# A helical minibinder against an outer membrane lipoprotein-sorting protein

## The target and its site

The target was an outer membrane lipoprotein-sorting protein, or possibly one domain of it.

Target sequence: MRNHPAFYLLASLLAFTACSNITQKPVTGQPDKYIDLPGYFKSEEKLLVQSGSTMEKRVLLNGQSTEATFDSKDSNAVQHLLKPFLDIDLNKPSLRDAYDTTSLTDPFSGRKSVIYKSKGEQTSPEEITMELDKNGTIQQVTVQSYTSNMVYEYRQHLIYQRGKSILINTYQKIAFLSPKELEISVKAAGKNQL

The site spanned a target helix bearing H80, K83 and P84, strands bearing K57, V59, Y152, Q172, I174, K180, L182 and I184, and loops bearing V151, F176 and L177. The binder had 87 residues.

Starting design: HLSEEERKKKLVEEVKNQFFGVLEIIFSELYILNGDIPGYKEENIKEFREEAKKRIEKVVSPEEKEVIEELRKAAEELIEEFKKKYF

The two are predicted to dock like this:
């Protein structure tokens, strides 16, 4: 009879829930070239969960609409909804020089638009627009993504309006499946008063 | 300069990545749509991604047409298996 194998007991008890440690792992001493969207959306996820708002969800699939509600205290539901936004990281090495940056400032209000537009045809996302208030806080993010190859065509349009709404619109044409158009719209209760 | 054999290998790898892209589109869509289902968890998606990667990577064929057809069949099976397991 042999002894038990060595245990790799990873003490997850030392896992600090403050994964929001601002110390990121840039591989080099190079500064980030683009706005930290993953960090922004991680903060927004936390704020939504803390707010505990009733959220109205509308799903439009190939022209057929369904509606439901959920509570933003459900952190799993919020994380799932924000996943497409959390995955946008322009500061990874493969994208370092992939985008042109345009900034427009309204001199009266101090509001600013920052636009990242892809230099190449096959770079996705192809465009990101951020609307910042006078304090530099992002109030809206719009993302347009397009990929086309021999197996599929995929288009995604994302809109995040801070404290107001989330829109996810996708079109997919996969070679062996029927085309699909999907729209997910989420609003805080009371924002749908029309 | 790439040899004919190296060009075929590169094309096969590219097609495999495109089929994995199809699975990621579908998994991402199901993830977003089912986020309010209590049993639908990131860890289950991660496990299925690993199985999908293994199955896609096992596909080998001397011809592009056969690779595409085998990848399509594998993708259809993986989509069906994922739906049965989690829905």
């Amino acid at each position: 009879m042999r002894n038990h194998p060595a245990f790799y007991l990873l003490a997850s008890l030392l896992a600090f829930t403050a994964c929001s440690n601002i110390t990121q792992k840039p591989v080099t001493g190079q500064p980030d070239k683009y706005i930290d969207l993953p960090g922004y959306f991680k903060s927004e996820e936390k704020l939504l969960v803390q707010s505990g708002s009733t959220m109205e969800k509308r799903v439009l699939l190939n022209g057929q609409s369904t509606e439901a509600t959920f509570d933003s205290k459900d952190s799993n539901a919020v994380q799932h909804l924000l996943k497409p936004f959390l995955d946008i990281d322009l500061n990874k090495p493969s994208l370092r020089d992939a985008y042109d940056t345009t900034s427009l400032t309204d001199p009266f209000s101090g509001r600013k638009s920052v636009i990242y537009k892809s230099k190449g045809e096959q770079t996705s996302p192809e465009e990101i627009t951020m609307e910042l208030d006078k304090n530099g806080t992002i109030q809206q993010v719009t993302v347009q993504s397009y990929t086309s190859n021999m197996v599929y065509e995929y288009r995604q349009h994302l809109i995040y309006q801070r404290g107001k709404s989330i829109l996810i619109n996708t079109y997919q044409k996969i070679a062996f499946l029927s085309p699909k158009e999907l729209e997910i719209s989420v609003k805080a209760a009371g924002k749908n008063q029309l | 300069h790439l040899s004919e054999e190296e060009r075929k290998k590169k094309l096969v790898e590219e097609v495999k990545n495109q089929f994995f892209g199809v699975l990621e589109i579908i998994f991402s869509e199901l993830y977003i749509l089912n986020g309010d289902i209590p049993g639908y968890k990131e860890e289950n998606i991660k496990e299925f991604r690993e199985e999908a990667k293994k199955r896609i990577e096992k596909v080998v064929s001397p011809e592009e047409k056969e690779v595409i057809e085998e990848l399509r069949k594998a993708a259809e099976e993986l989509i069906e298996e994922f739906k049965k397991k989690y829905f």

Its helix 1 made most of the initial contacts, while helix 3 touched target F176. All structures and binding changes described here were computed, and none was confirmed by measurement. Each step was compared with the reference, the best design up to that point. Substitutions always refer to the binder.

## Helix 1, the loop and the start of helix 2

Step 1 combined R7K, S28F and N44R, at positions with no steady target contact. The variant was predicted to bind more avidly than the starting design and became the reference. Binder F28 packed on target K83 and P84, binder R44 hydrogen-bonded to target Q172 despite lying near the like charge of K180, and binder K7 made no steady contact. The pose shifted, giving binder D36 a salt bridge to target K57 and taking binder F19 off target V151 and F176. The new contacts probably helped, but no single substitution could be credited.

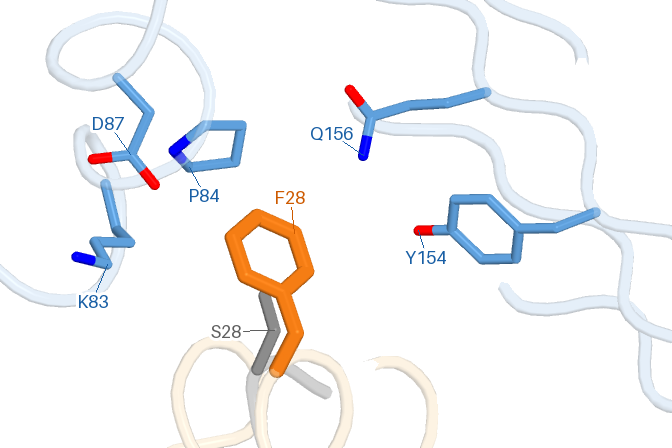
S28F near target K83, P84 and Y154, with the old side chain in gray, the new one in orange and target residues in blue. Dashes in these pictures mark polar contacts in a single prediction; the text counts only contacts that most of the models share.

Step 2 tried F28Y, L33V and R55K. Binder F28 had rested on target K83 and P84, L33 had rested on target V59 and L182, and R55 had grazed target V151 and F176. Predicted binding was much looser, so the reference stayed. In a different pose, binder Y28 kept only target P84, V33 kept both partners, and K55 had none. The repositioning may have mattered more than any one contact.

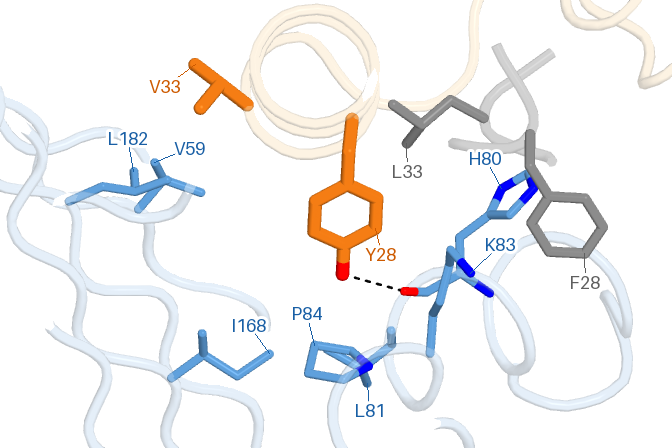
F28Y and L33V near target V59, K83, P84 and L182, with the old binder laid onto the new pose.

Step 3 made L33F, R44I and Y86R. Binder L33 had touched target V59 and L182, R44 had bonded to target Q172, and Y86, in helix 3, had brushed target K83. The computed outcome was a steep decline, and the variant was dropped. It had no reliable pose. Phenylalanine may have crowded the leucine's site, and isoleucine could not supply arginine's side-chain hydrogen bond.

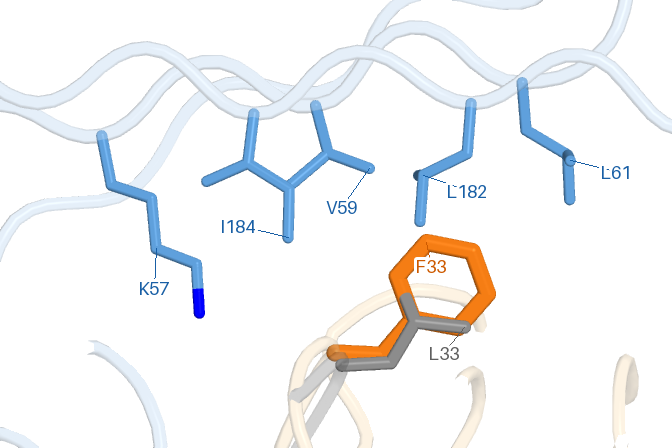
L33F among target V59, L61, L182 and I184.

Step 4 introduced F28L, E29M and E47N. Besides the packing of binder F28 on target K83 and P84, this involved a hydrogen bond from E29 to target Q172 and a salt bridge from E47 to target K180. The model estimated that binding was greatly diminished, and the reference stood. The variant could not be placed with confidence. Removing two carboxylates near target K180 was one plausible cause.

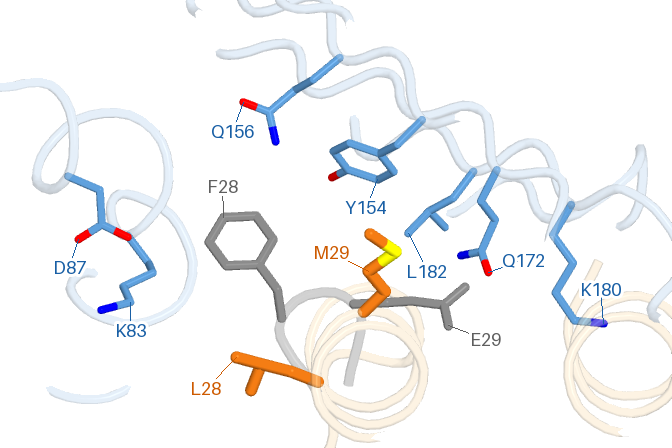
F28L and E29M near target K83, Q172 and K180, with the variant laid onto the earlier pose.

Step 5 brought G21M, L33W and R44D. Binder G21 had skimmed target Y152, L33 had packed on target V59 and L182, and R44 had reached target Q172 and K180. Predicted binding was far worse than that of the reference, which was retained. Again no dependable pose emerged. Tryptophan may have been too bulky and aspartate too short, although the methionine could also have contributed.

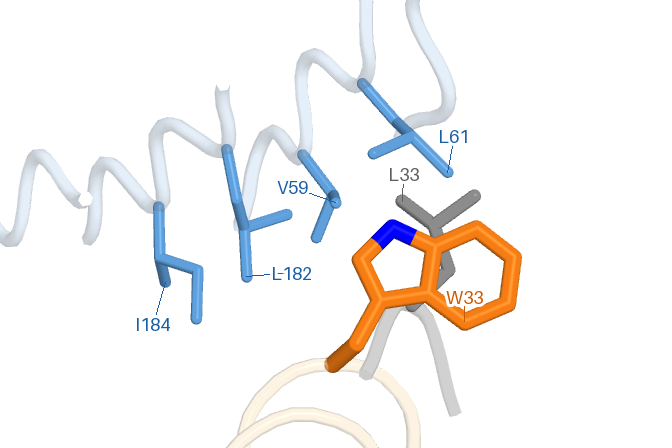
L33W beside target V59, L61, L182 and I184.

Step 6 joined I32V, N34R and D36Y. Binder I32 had lain against target P84, L182 and I184, N34 had met target H80, and D36 had touched target V59 and paired with K57. The trio was expected to weaken the complex severely and was discarded. With the pose uncertain, the cause was too, though tyrosine could not replace the charge that paired with target K57.

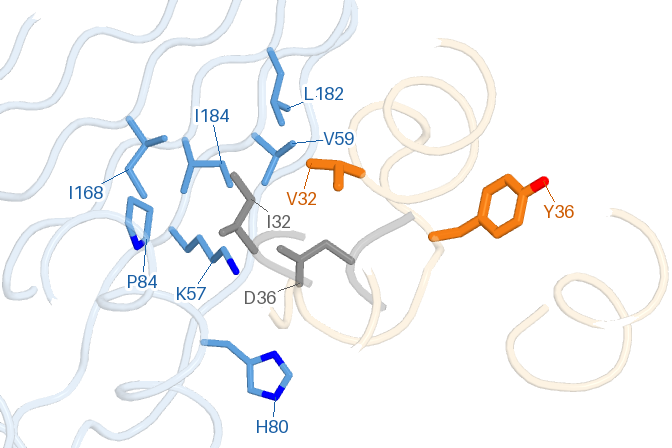
I32V and D36Y near target K57, V59, P84 and I184, with the variant laid onto the earlier pose.

Step 7 tested Y31E, D36E and R55H. Binder Y31 had packed on target H80 and K83, with a backbone hydrogen bond to H80. D36 had contacted target K57 and V59, and R55 had lightly met target V151 and F176. The variant was predicted to bind far less avidly and was set aside. Binder E31 still bonded to target H80 but lost K83, E36 kept the salt bridge but lost target V59, and H55 grazed only target V151. Binder residues 32 to 34 also each lost a contact. Despite small gains elsewhere, looser packing along this stretch probably outweighed the surviving polar links.

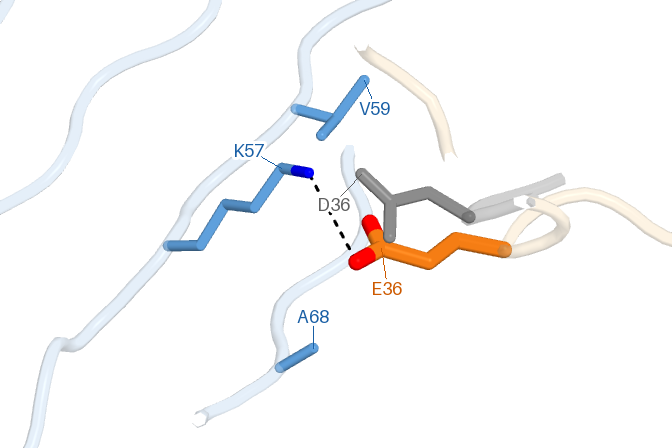
D36E beside target K57 and V59.

## The target's V151 and F176 loops

Step 8 was V22F alone, where the binder's valine had touched only target I174. Predicted binding was much tighter, and this became the reference. The ring reached target V151 and Y152 as well as I174, while binder E51 gained contact with target A175 and a hydrogen bond to the backbone of L177. The larger side chain probably covered hydrophobic surface that valine had left open.

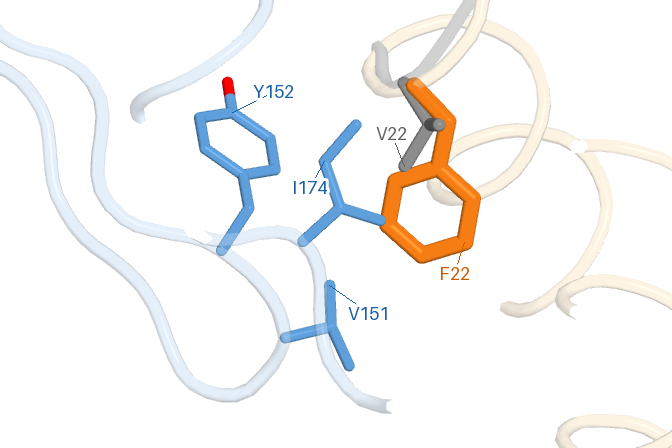
V22F against target V151, Y152 and I174, with the old binder laid onto the new pose.

Step 9 paired two reversions, F22V and F28S, with E51F. Binder F22 had covered target V151, Y152 and I174, and F28 had covered target K83 and P84. Binder E51 had lain along target I174 to L177, bonding to the backbone of F176 and L177. The computed outcome was an improvement, and all three were carried forward. Binder V22 retained only target I174 and S28 lost steady contact, but F51 packed on target V151, I174, A175, F176 and L177. Binder E50 and R55 also settled against target L177 and F176, respectively. The ring at 51 seemed to take over much the same hydrophobic patch from helix 2, although it was not tested alone.

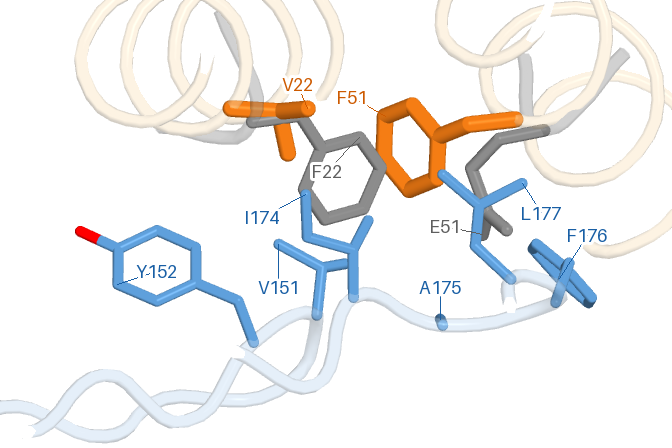
E51F and F22V around target V151, Y152 and I174 to L177.

## Contacts along both helices

Step 10 comprised I32V, E47D and K58D. Binder I32 had packed on target P84 and I184, with a backbone hydrogen bond to target K57. E47 had touched target L177 and paired with K180, and K58 had leaned on target F176. The model estimated essentially no change in binding, so the reference stayed. All these contacts persisted except the salt bridge, which apparently mattered little here. The result also made I32V a less likely culprit in step 6.

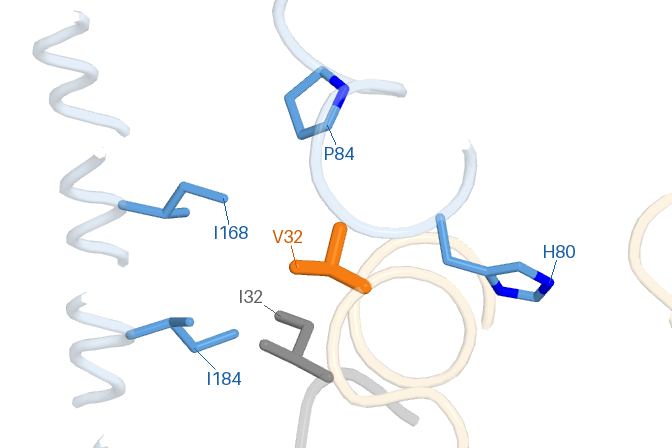
I32V near target H80, P84, I168 and I184.

Step 11 applied N34G, R55Y and K83E. Binder N34 had touched target H80, R55 had packed on target V151 and F176, and the binder's own K83 had lacked a steady partner. Predicted binding was on par with the reference, which was kept. Binder Y55 held the same partners, G34 only grazed target H80, and E83 remained free. Binder I32 and D36 each lost a contact with target K57, and L33 left target I184. The contacts did not explain why these losses cost so little.

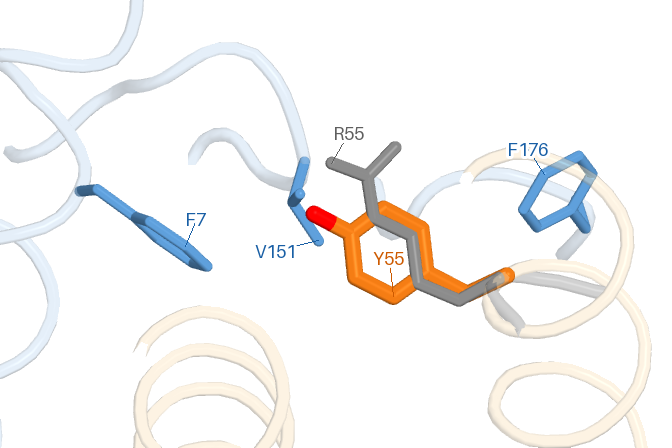
R55Y near target V151 and F176, with the old binder laid onto the new pose.

Step 12 was I32K, replacing the isoleucine that lay on target P84 and I184 and bonded through the backbone to K57. It was expected to leave the complex about as strong and was not adopted. Lysine kept the bond and target P84, and exchanged target I184 for I168. Its methylene groups could presumably provide similar packing.

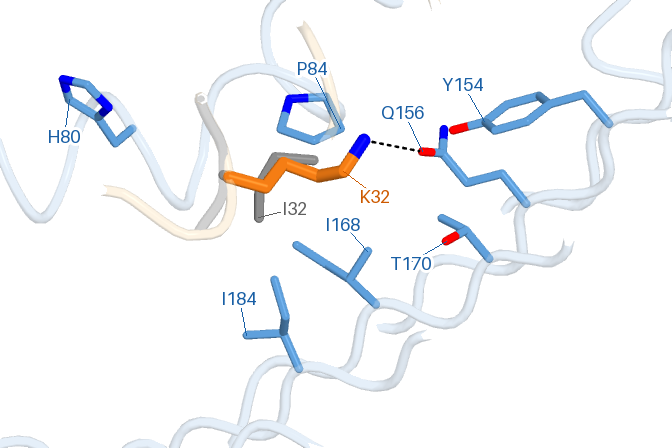
I32K among target P84, I168 and I184.

Step 13 was R55N, at the arginine resting on target V151 and F176. The variant was predicted to bind about as well as the reference, which remained in place. Asparagine only brushed both residues, suggesting that packing from this position contributed little.

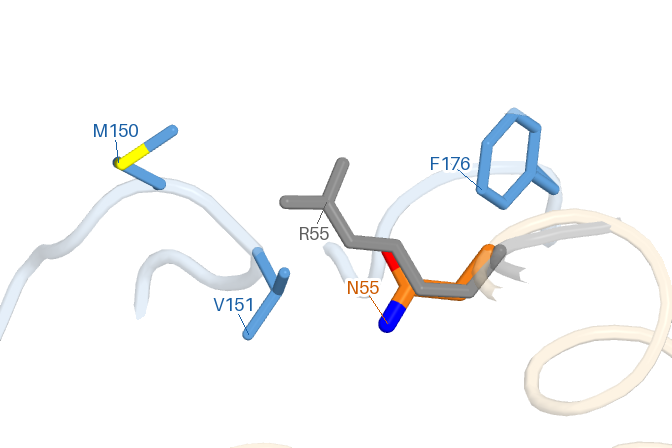
R55N near target M150, V151 and F176.

Step 14 combined N34Q, E43Q and F51I. Binder N34 had met target H80, E43 had grazed target K180, and F51 had spanned target V151 and I174 to L177. Predicted binding was looser, and the variant was dropped. Binder Q34 added a hydrogen bond to target H80 and Q43 still grazed target K180, but I51 reached only target I174 and L177. Binder E50, R55 and K58 also lost packing on that loop. Losing the broad ring was the likeliest cause, and new contacts from binder V22 and Y31 evidently did not compensate.

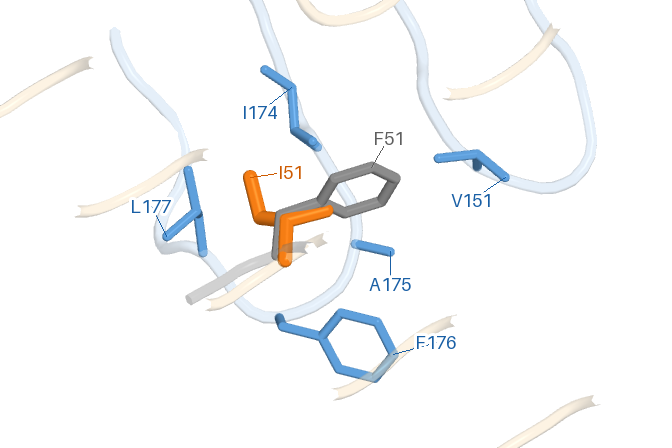
F51I against target V151 and I174 to L177.

Step 15 was E43D, where the binder's glutamate had only skimmed target K180. The computed outcome was little or no change, and the reference stood. Aspartate made no steady contact, consistent with a peripheral position.

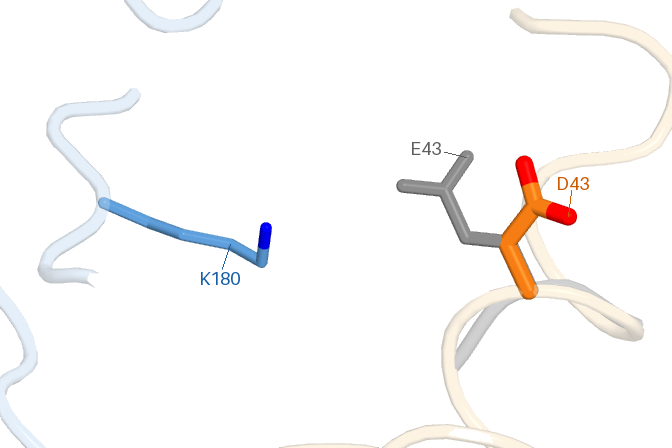
E43D near target K180.

## The interface as a whole

The best design came from step 9 and differed from the start by R7K, N44R and E51F. It had a confidently modelled interface and was predicted to bind far better than the starting design.

Final design: HLSEEEKKKKLVEEVKNQFFGVLEIIFSELYILNGDIPGYKEERIKEFREFAKKRIEKVVSPEEKEVIEELRKAAEELIEEFKKKYF

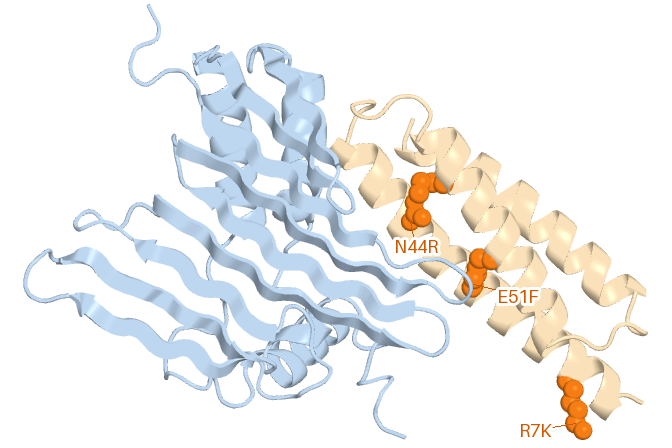
The final complex, with the target in pale blue, the binder in pale orange and the side chains that differ from the start as orange spheres.

Above all, the predictions favored an aromatic ring on the hydrophobic patch around target V151 and I174. Phenylalanine at binder position 22 gave the one isolated gain, and the best design supplied it from position 51, reaching target F176 and L177 too. Along the rest of the site, the favored designs kept binder Y31 on target H80 and K83, L33 on target V59 and L182, D36 paired with target K57, and E29 and R44 hydrogen-bonded to target Q172. The evidence for these came only from combined substitutions.

Binder positions 32, 43 and 55 tolerated the single substitutions tried, and the best design needed no ring at 28. The predictions argued against combinations that shrank F51, changed the size of L33, or removed Y31, D36 or the side chains bonding to target Q172.